Designing a nanobody against NrdH-redoxin

The target is NrdH-redoxin, a small redox protein from Bacillales. Its site spans strands, helices and a loop, mixing hydrophobic and charged side chains.

Target sequence: MSSSKKIVLWSRKGCQACQELKAFLAEKGYSYENVDVEGRDYLRDILELKYGVRHVPVVEIGSHGIYEGITDSDFARIERLLSGSERSGGES

Starting nanobody: QLQLVESGGGLVQAGGSLRLSCTASGSVYRMGWFRQGPGKEREFVAYILVTVGIKYYADSVKGRFTISRDNAKNTLYLQMNSLKSEDTAVYYCAAETYGGHDYEVWGKGTRVTVSS

Folding the sequences together gives this model.
Amino acid sequence: MSSSKKIVLWSRKGCQACQELKAFLAEKGYSYENVDVEGRDYLRDILELKYGVRHVPVVEIGSHGIYEGITDSDFARIERLLSGSERSGGES
Amino acid sequence: QLQLVESGGGLVQAGGSLRLSCTASGSVYRMGWFRQGPGKEREFVAYILVTVGIKYYADSVKGRFTISRDNAKNTLYLQMNSLKSEDTAVYYCAAETYGGHDYEVWGKGTRVTVSS
């Protein structure tokens, strides 16, 4: 089982792409930690500092302290990472 | 009721180091350090998503400060190196319990004074 991957979804209310990602994750049975950026500019500042974007959704996927951020709603890449056939790239 | 207790503040010379601690009395979802300098608004310093261990830093402290957590002690740390006079502030620990979307609980703060 590849359920050891952890998922963080940065989202806001009224975001259609955020809703689509939540529905996809729920349909596939994946649990995720939701970070609601609504009304909290410091959360958008964090995204900008790490990924260069202030928009949502942003998905972080990984395990064992190594996470990859997906900022462009690339569902195919998200699916590949969640299928368990790839490890997240990056540094701890 | 979640409670946060900070410690580790004090007076230090510029270029010195301090380590702040924040012990939480219960389960936490997200934790962070914020600070408020004299006459300024409270600002973000460092942040951690507890369940996944991802860390974030304000540009002003990146490379000098390190946030970390000891899960067994339910304690958040902020290692502050190469301290500057502009780091002088009251430092606050903040945390959110499961189910919340904002920082729900703030500690009382611990004062850091950096002298030249």
């Amino acid at each position: 089982m590849s359920s050891s991957k952890k998922i963080v979804l940065w989202s806001r209310k009224g975001c259609q792409a955020c809703q689509e990602l939540k529905a996809f994750l729920a349909e596939k049975g994946y649990s995720y930690e939701n970070v609601d950026v609504e009304g909290r500019d410091y959360l958008r500042d964090i995204l900008e500092l790490k990924y260069g974007v202030r928009h949502v959704p942003v998905v972080e996927i990984g395990s064992h302290g190594i996470y990859e951020g997906i900022t462009d709603s690339d569902f195919a890449r998200i699916e590949r990472l969640l299928s368990g056939s790839e490890r997240s790239g990056g540094e701890s | 009721q979640l409670q946060l207790v900070e410690s580790g503040g004090g007076l230090v010379q510029a270029g010195g180091s301090l380590r702040l601690s924040c012990t939480a009395s219960g389960s936490v979802y997200r934790m962070g350090w914020f600070r408020q300098g004299p006459g300024k608004e409270r600002e973000f310093v460092a942040y951690i998503l507890v369940t996944v261990g991802i860390k974030y830093y304000a540009d002003s402290v990146k490379g000098r400060f390190t946030i970390s957590r000891d899960n067994a002690k339910n304690t958040l740390y902020l290692q502050m190196n190469s301290l500057k006079s502009e780091d002088t502030a009251v430092y606050y620990c903040a945390a959110e319990t499961y189910g919340g979307h904002d920082y729900e609980v703030w500690g009382k703060g611990t004062r850091v004074t950096v002298s030249s």

Numbering runs sequentially along each chain and follows no antibody scheme. All structures and outcomes here are model predictions, untested by experiment. Each variant is compared with the baseline, the best design so far. The first baseline is the starting nanobody, which cannot be placed reliably on the target.

1. Which direction does predicted affinity move with T97A? Result: Upward. Binder A97 makes no lasting contact with the target, so contacts do not explain why the smaller side chain helps. T97A joins the baseline.

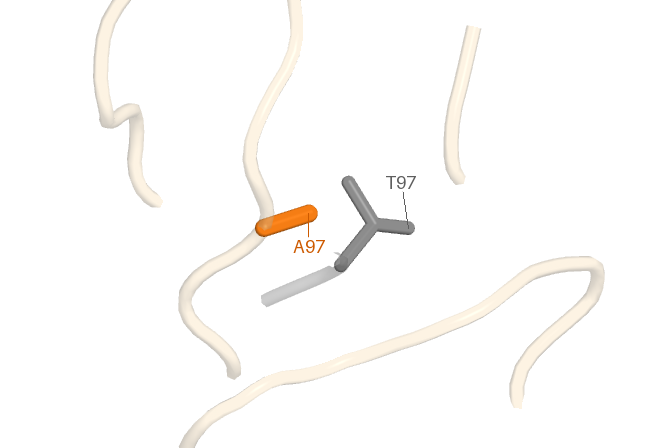
T97A, with the old side chain gray and the new one orange; target residues, blue in other close-ups, are too distant to draw. Dashes in these pictures mark polar contacts in a single prediction; the text counts only contacts that most of the models share.

2. Which direction does modelled binding move with Y103F? Result: Sharply downward. Binder Y103 only grazes target R40, yet without its hydroxyl the nanobody has no reliable placement. So faint a contact leaves the loss unexplained.

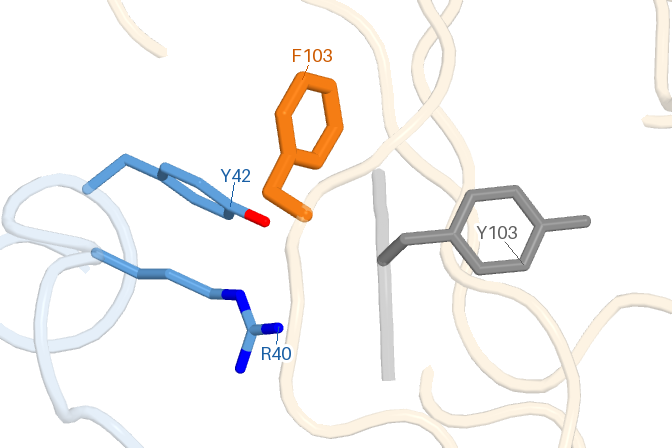
Y103F overlaid on the baseline pose, with target R40 and Y42.

3. If we swap in L49V, is the binder predicted to hold on differently? Result: Yes, it loses much of its hold. Binder L49 rests against target V8, while the variant finds no settled position. The shorter valine may fail to reach this hydrophobic spot.

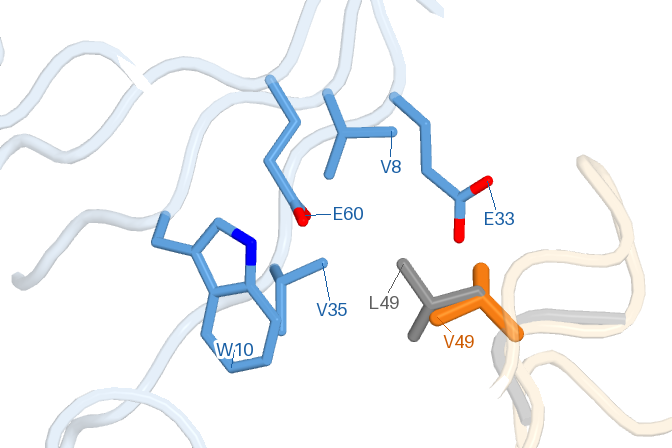
L49V overlaid on the baseline pose, with target V8, W10, E33, V35 and E60.

4. True or false: E96D would boost predicted affinity. Result: False; it falls steeply. Binder E96 forms a salt bridge with target R40 and a hydrogen bond to target Y42. Aspartate keeps the charge but yields no dependable pose, suggesting that glutamate's extra reach matters.

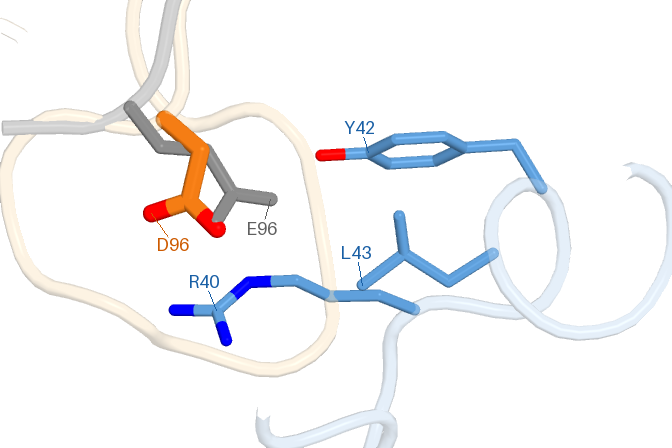
E96D overlaid on the baseline pose, with target R40, Y42 and L43.

5. Which direction does computed affinity move with T51G? Result: Downward. Binder T51 hydrogen-bonds to target E33, which glycine hardly touches. The lost bond or a more flexible backbone could be responsible.

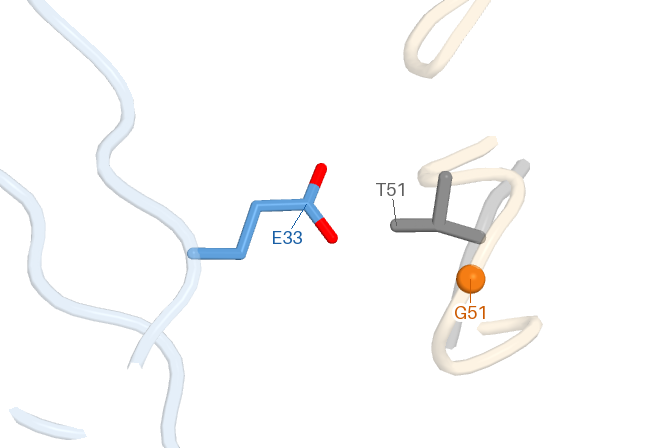
T51G beside target E33.

6. Which direction does predicted binding move with T51S+E96D+D102N? Result: Far downward. In the baseline, binder T51 hydrogen-bonds to target E33, binder E96 engages target R40 and Y42, and binder D102 brushes that arginine. The variant has no convincing placement. E96D is a likely contributor, having done similar damage alone, but the other swaps are not isolated.

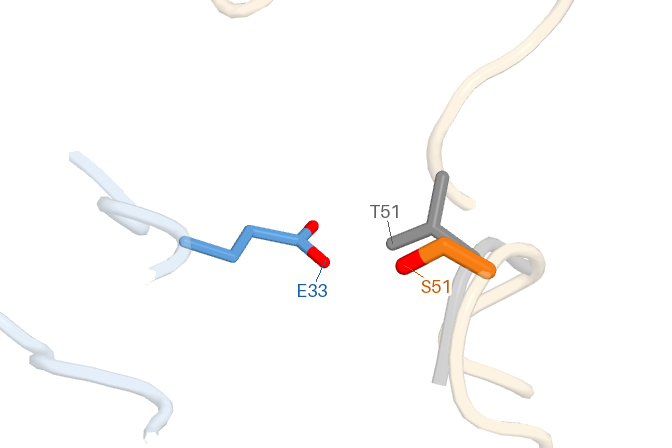
T51S from this variant, overlaid on the baseline pose with target E33.

7. If we swap in Y56F, does the modelled hold change? Result: Yes, it weakens greatly. Binder Y56 lies against target W10, I46 and K50 and hydrogen-bonds to target E60. Phenylalanine keeps the ring, yet the pose becomes uncertain, which suggests that the hydroxyl's bond helps position the nanobody.

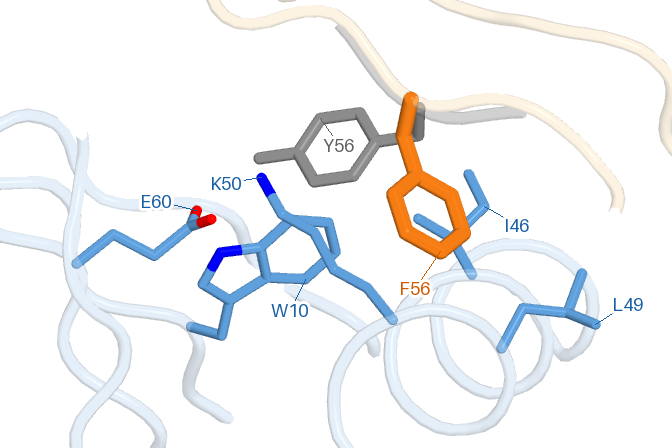
Y56F overlaid on the baseline pose, with target W10, I46, L49, K50 and E60.

8. True or false: T51Y would raise predicted affinity. Result: True, it goes up. Binder position 51 trades a hydrogen bond to target E33 for glancing contacts with target K6 and E33, which do not readily explain the gain. The baseline becomes T51Y+T97A.

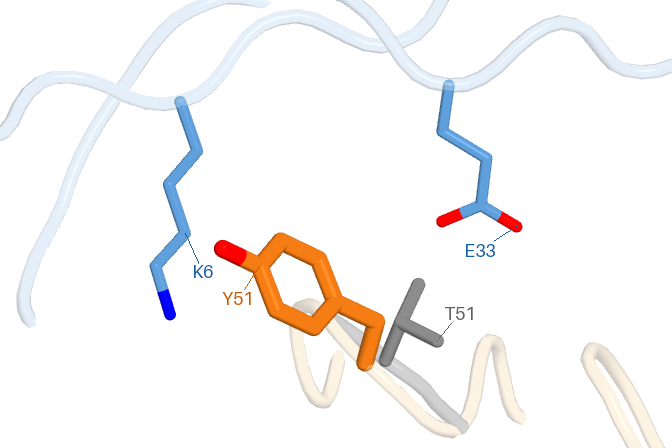
T51Y beside target K6 and E33.

9. Which direction does expected affinity move with E104D? Result: Steeply downward. Binder E104 hydrogen-bonds to Y42 on a target helix, and the variant cannot be placed with confidence. Aspartate, one methylene shorter, may leave the carboxylate out of range.

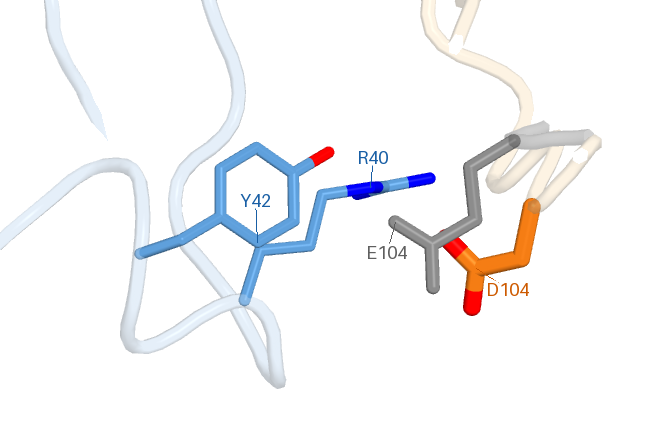
E104D overlaid on the baseline pose, with target R40 and Y42.

10. Which direction does computed binding move with I54L+Y56F+D102S? Result: Far downward. Before the swaps, binder I54 sits against target E60 and Y67, binder Y56 hydrogen-bonds to that glutamate, and binder D102 has a backbone hydrogen bond with target R40. Afterward, no trustworthy pose emerges. Y56F may suffice to explain this, given variant 7, so the other swaps cannot be judged.

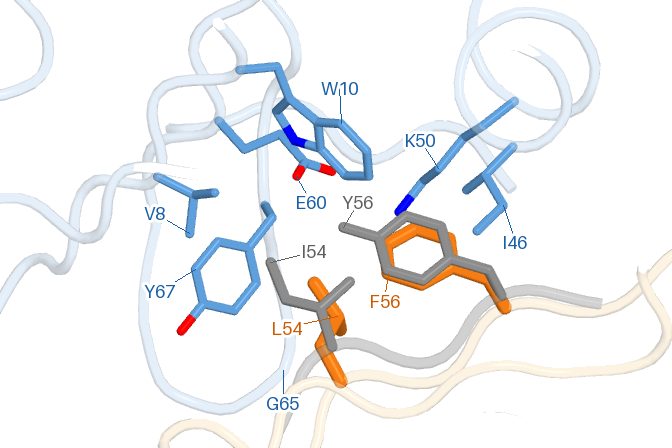
I54L+Y56F overlaid on the baseline pose, with target residues including W10, I46, E60 and Y67.

11. If we swap in D102R, is the binder expected to hold on differently? Result: Yes, it loses hold. Binder R102 gains a salt bridge with target D36, but gives up the backbone bond to target R40 and brings a positive charge near it. Elsewhere, binder L49 gains contact with target V35, while binder E96 loses its hydrogen bond to target Y42. Repulsion and the lost bonds probably outweigh the gains.

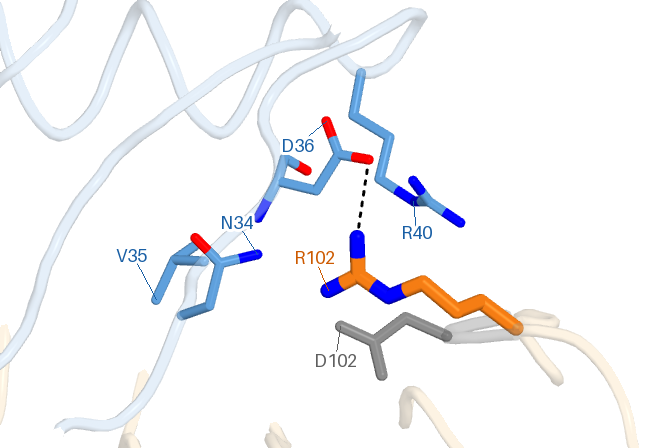
D102R with target N34, V35, D36 and R40.

12. True or false: V52I would boost modelled affinity. Result: False; it goes down. Binder I52 keeps valine's contacts with target K6 and V8 and adds packing against target E33 and Y67, but the backbone hydrogen bond to that tyrosine disappears. The extra bulk may nudge the backbone out of line.

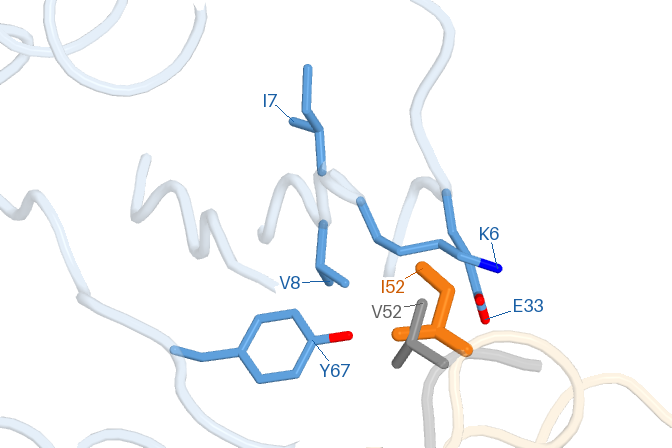
V52I with target K6, I7, V8, E33 and Y67.

13. Which direction does predicted affinity move with V50I+I54R+D102N? Result: Upward. Binder R54 stays against target Y67 and turns simple packing with target E60 into a salt bridge, although it and binder K62 now lie near the like-charged target K50. Binder position 50 still makes no stable contact, and binder N102 keeps the backbone bond to target R40. Binder L49 picks up target V35, while binder V52 loses target V8 and its bond to target Y67, and binder Y56 loses target K50. The salt bridge plausibly helps, but no swap is isolated. All three join the baseline.

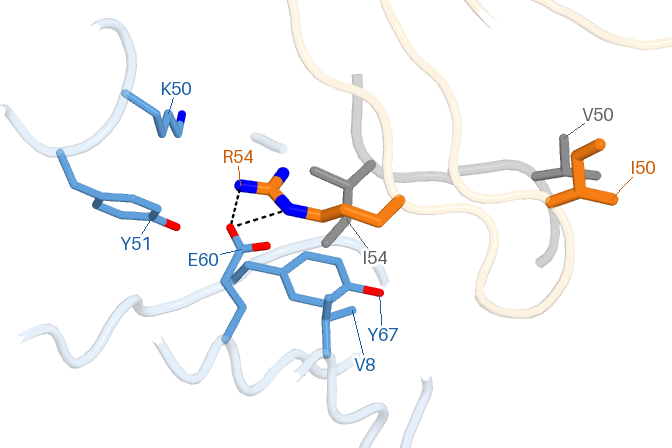
V50I+I54R with target V8, K50, Y51, E60 and Y67.

14. Which direction does modelled binding move with R30G? Result: Strongly upward. Binder R30 forms a salt bridge with target E33, bonds to the backbone of target N34 and leans on target V35. Glycine gives all this up. However, binder Y29 now meets target V35 and hydrogen-bonds to the backbone of target D36, and binder F34 reaches target I46. Removing the long arginine may let these aromatic residues settle closer. R30G joins the baseline.

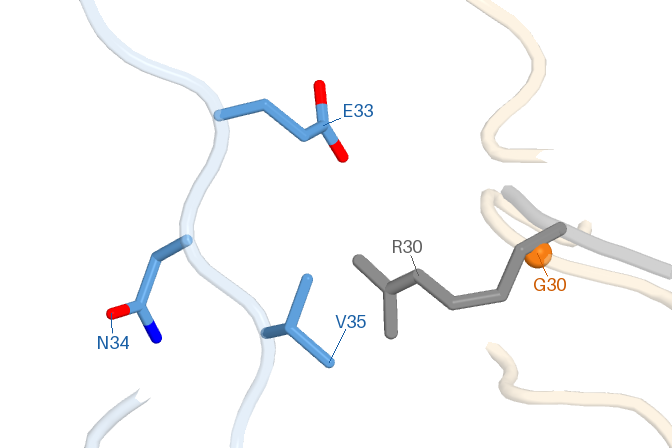
R30G with target E33, N34 and V35.

15. If we swap in E104L, does the predicted hold change? Result: Yes, it loosens greatly. Binder E104 lies against target R40 and Y42 and hydrogen-bonds to the backbone of target D41. Leucine keeps only the tyrosine contact, and the nanobody shifts. Binder Y29 loses packing with target V35, as do binder A94 and E96 with target Y42. Together with variant 9, this suggests that both length and a polar tip matter here.

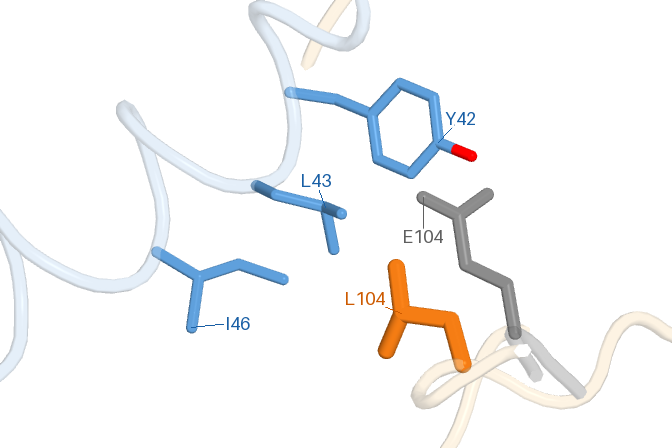
E104L with target Y42, L43 and I46, the old binder overlaid on the new pose.

16. True or false: Y51T would boost computed affinity. Result: False; it stays about level. Both residues at binder position 51 merely skim target E33, and threonine does not regain its earlier hydrogen bond. Tyrosine's advantage in variant 8 apparently depends on the surrounding sequence. The baseline keeps tyrosine.

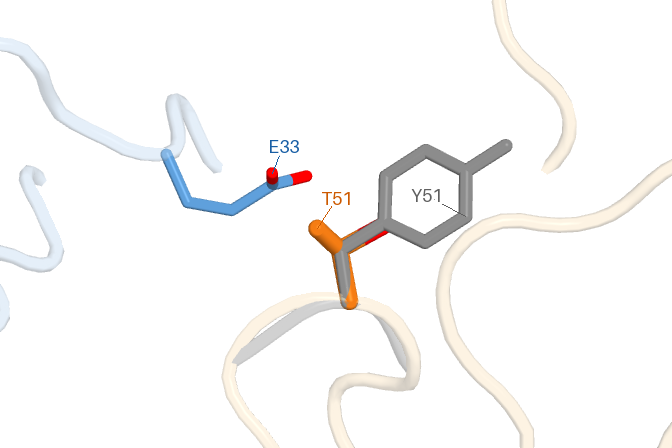
Y51T beside target E33.

The best design is variant 14, which carries R30G+V50I+T51Y+I54R+T97A+D102N. It has a confidently modelled interface and is predicted to bind far better than the start.

Final nanobody: QLQLVESGGGLVQAGGSLRLSCTASGSVYGMGWFRQGPGKEREFVAYILIYVGRKYYADSVKGRFTISRDNAKNTLYLQMNSLKSEDTAVYYCAAEAYGGHNYEVWGKGTRVTVSS

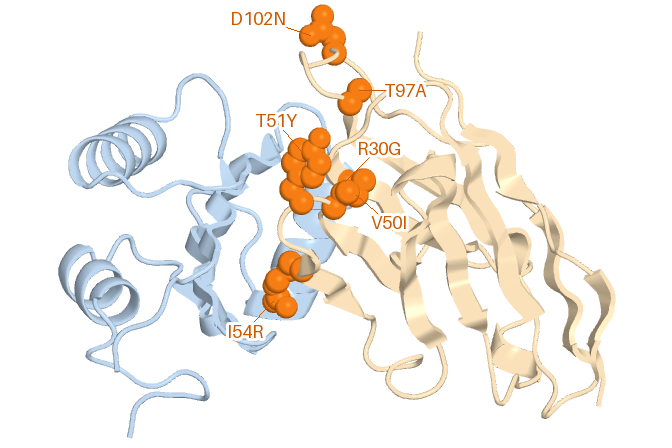
The final complex, with the target pale blue, the binder pale orange and side chains that differ from the start as orange spheres.

The predictions favor a binder that covers target Y42, L43, I46 and L49 with aromatic side chains, here binder F34, F44, Y47 and W106, and places glutamates at binder 96 and 104 beside target R40 and Y42. Along the target's strands, they favor leucine at binder 49 against target V8 and V35, and tyrosine at binder 56 bonding to target E60. Arginine at binder 54 also suits that glutamate, though it is tested only in combination. Glycine at binder 30 appears to make room for binder Y29, and valine is preferred to isoleucine at binder 52. Binder 51 accepts tyrosine or threonine in the final setting.

On the binder, the predictions argue against shortening E96, E104 or L49, putting leucine at 104 or glycine at 51, removing the hydroxyl from Y56 or Y103, and placing arginine at 102, close to target R40.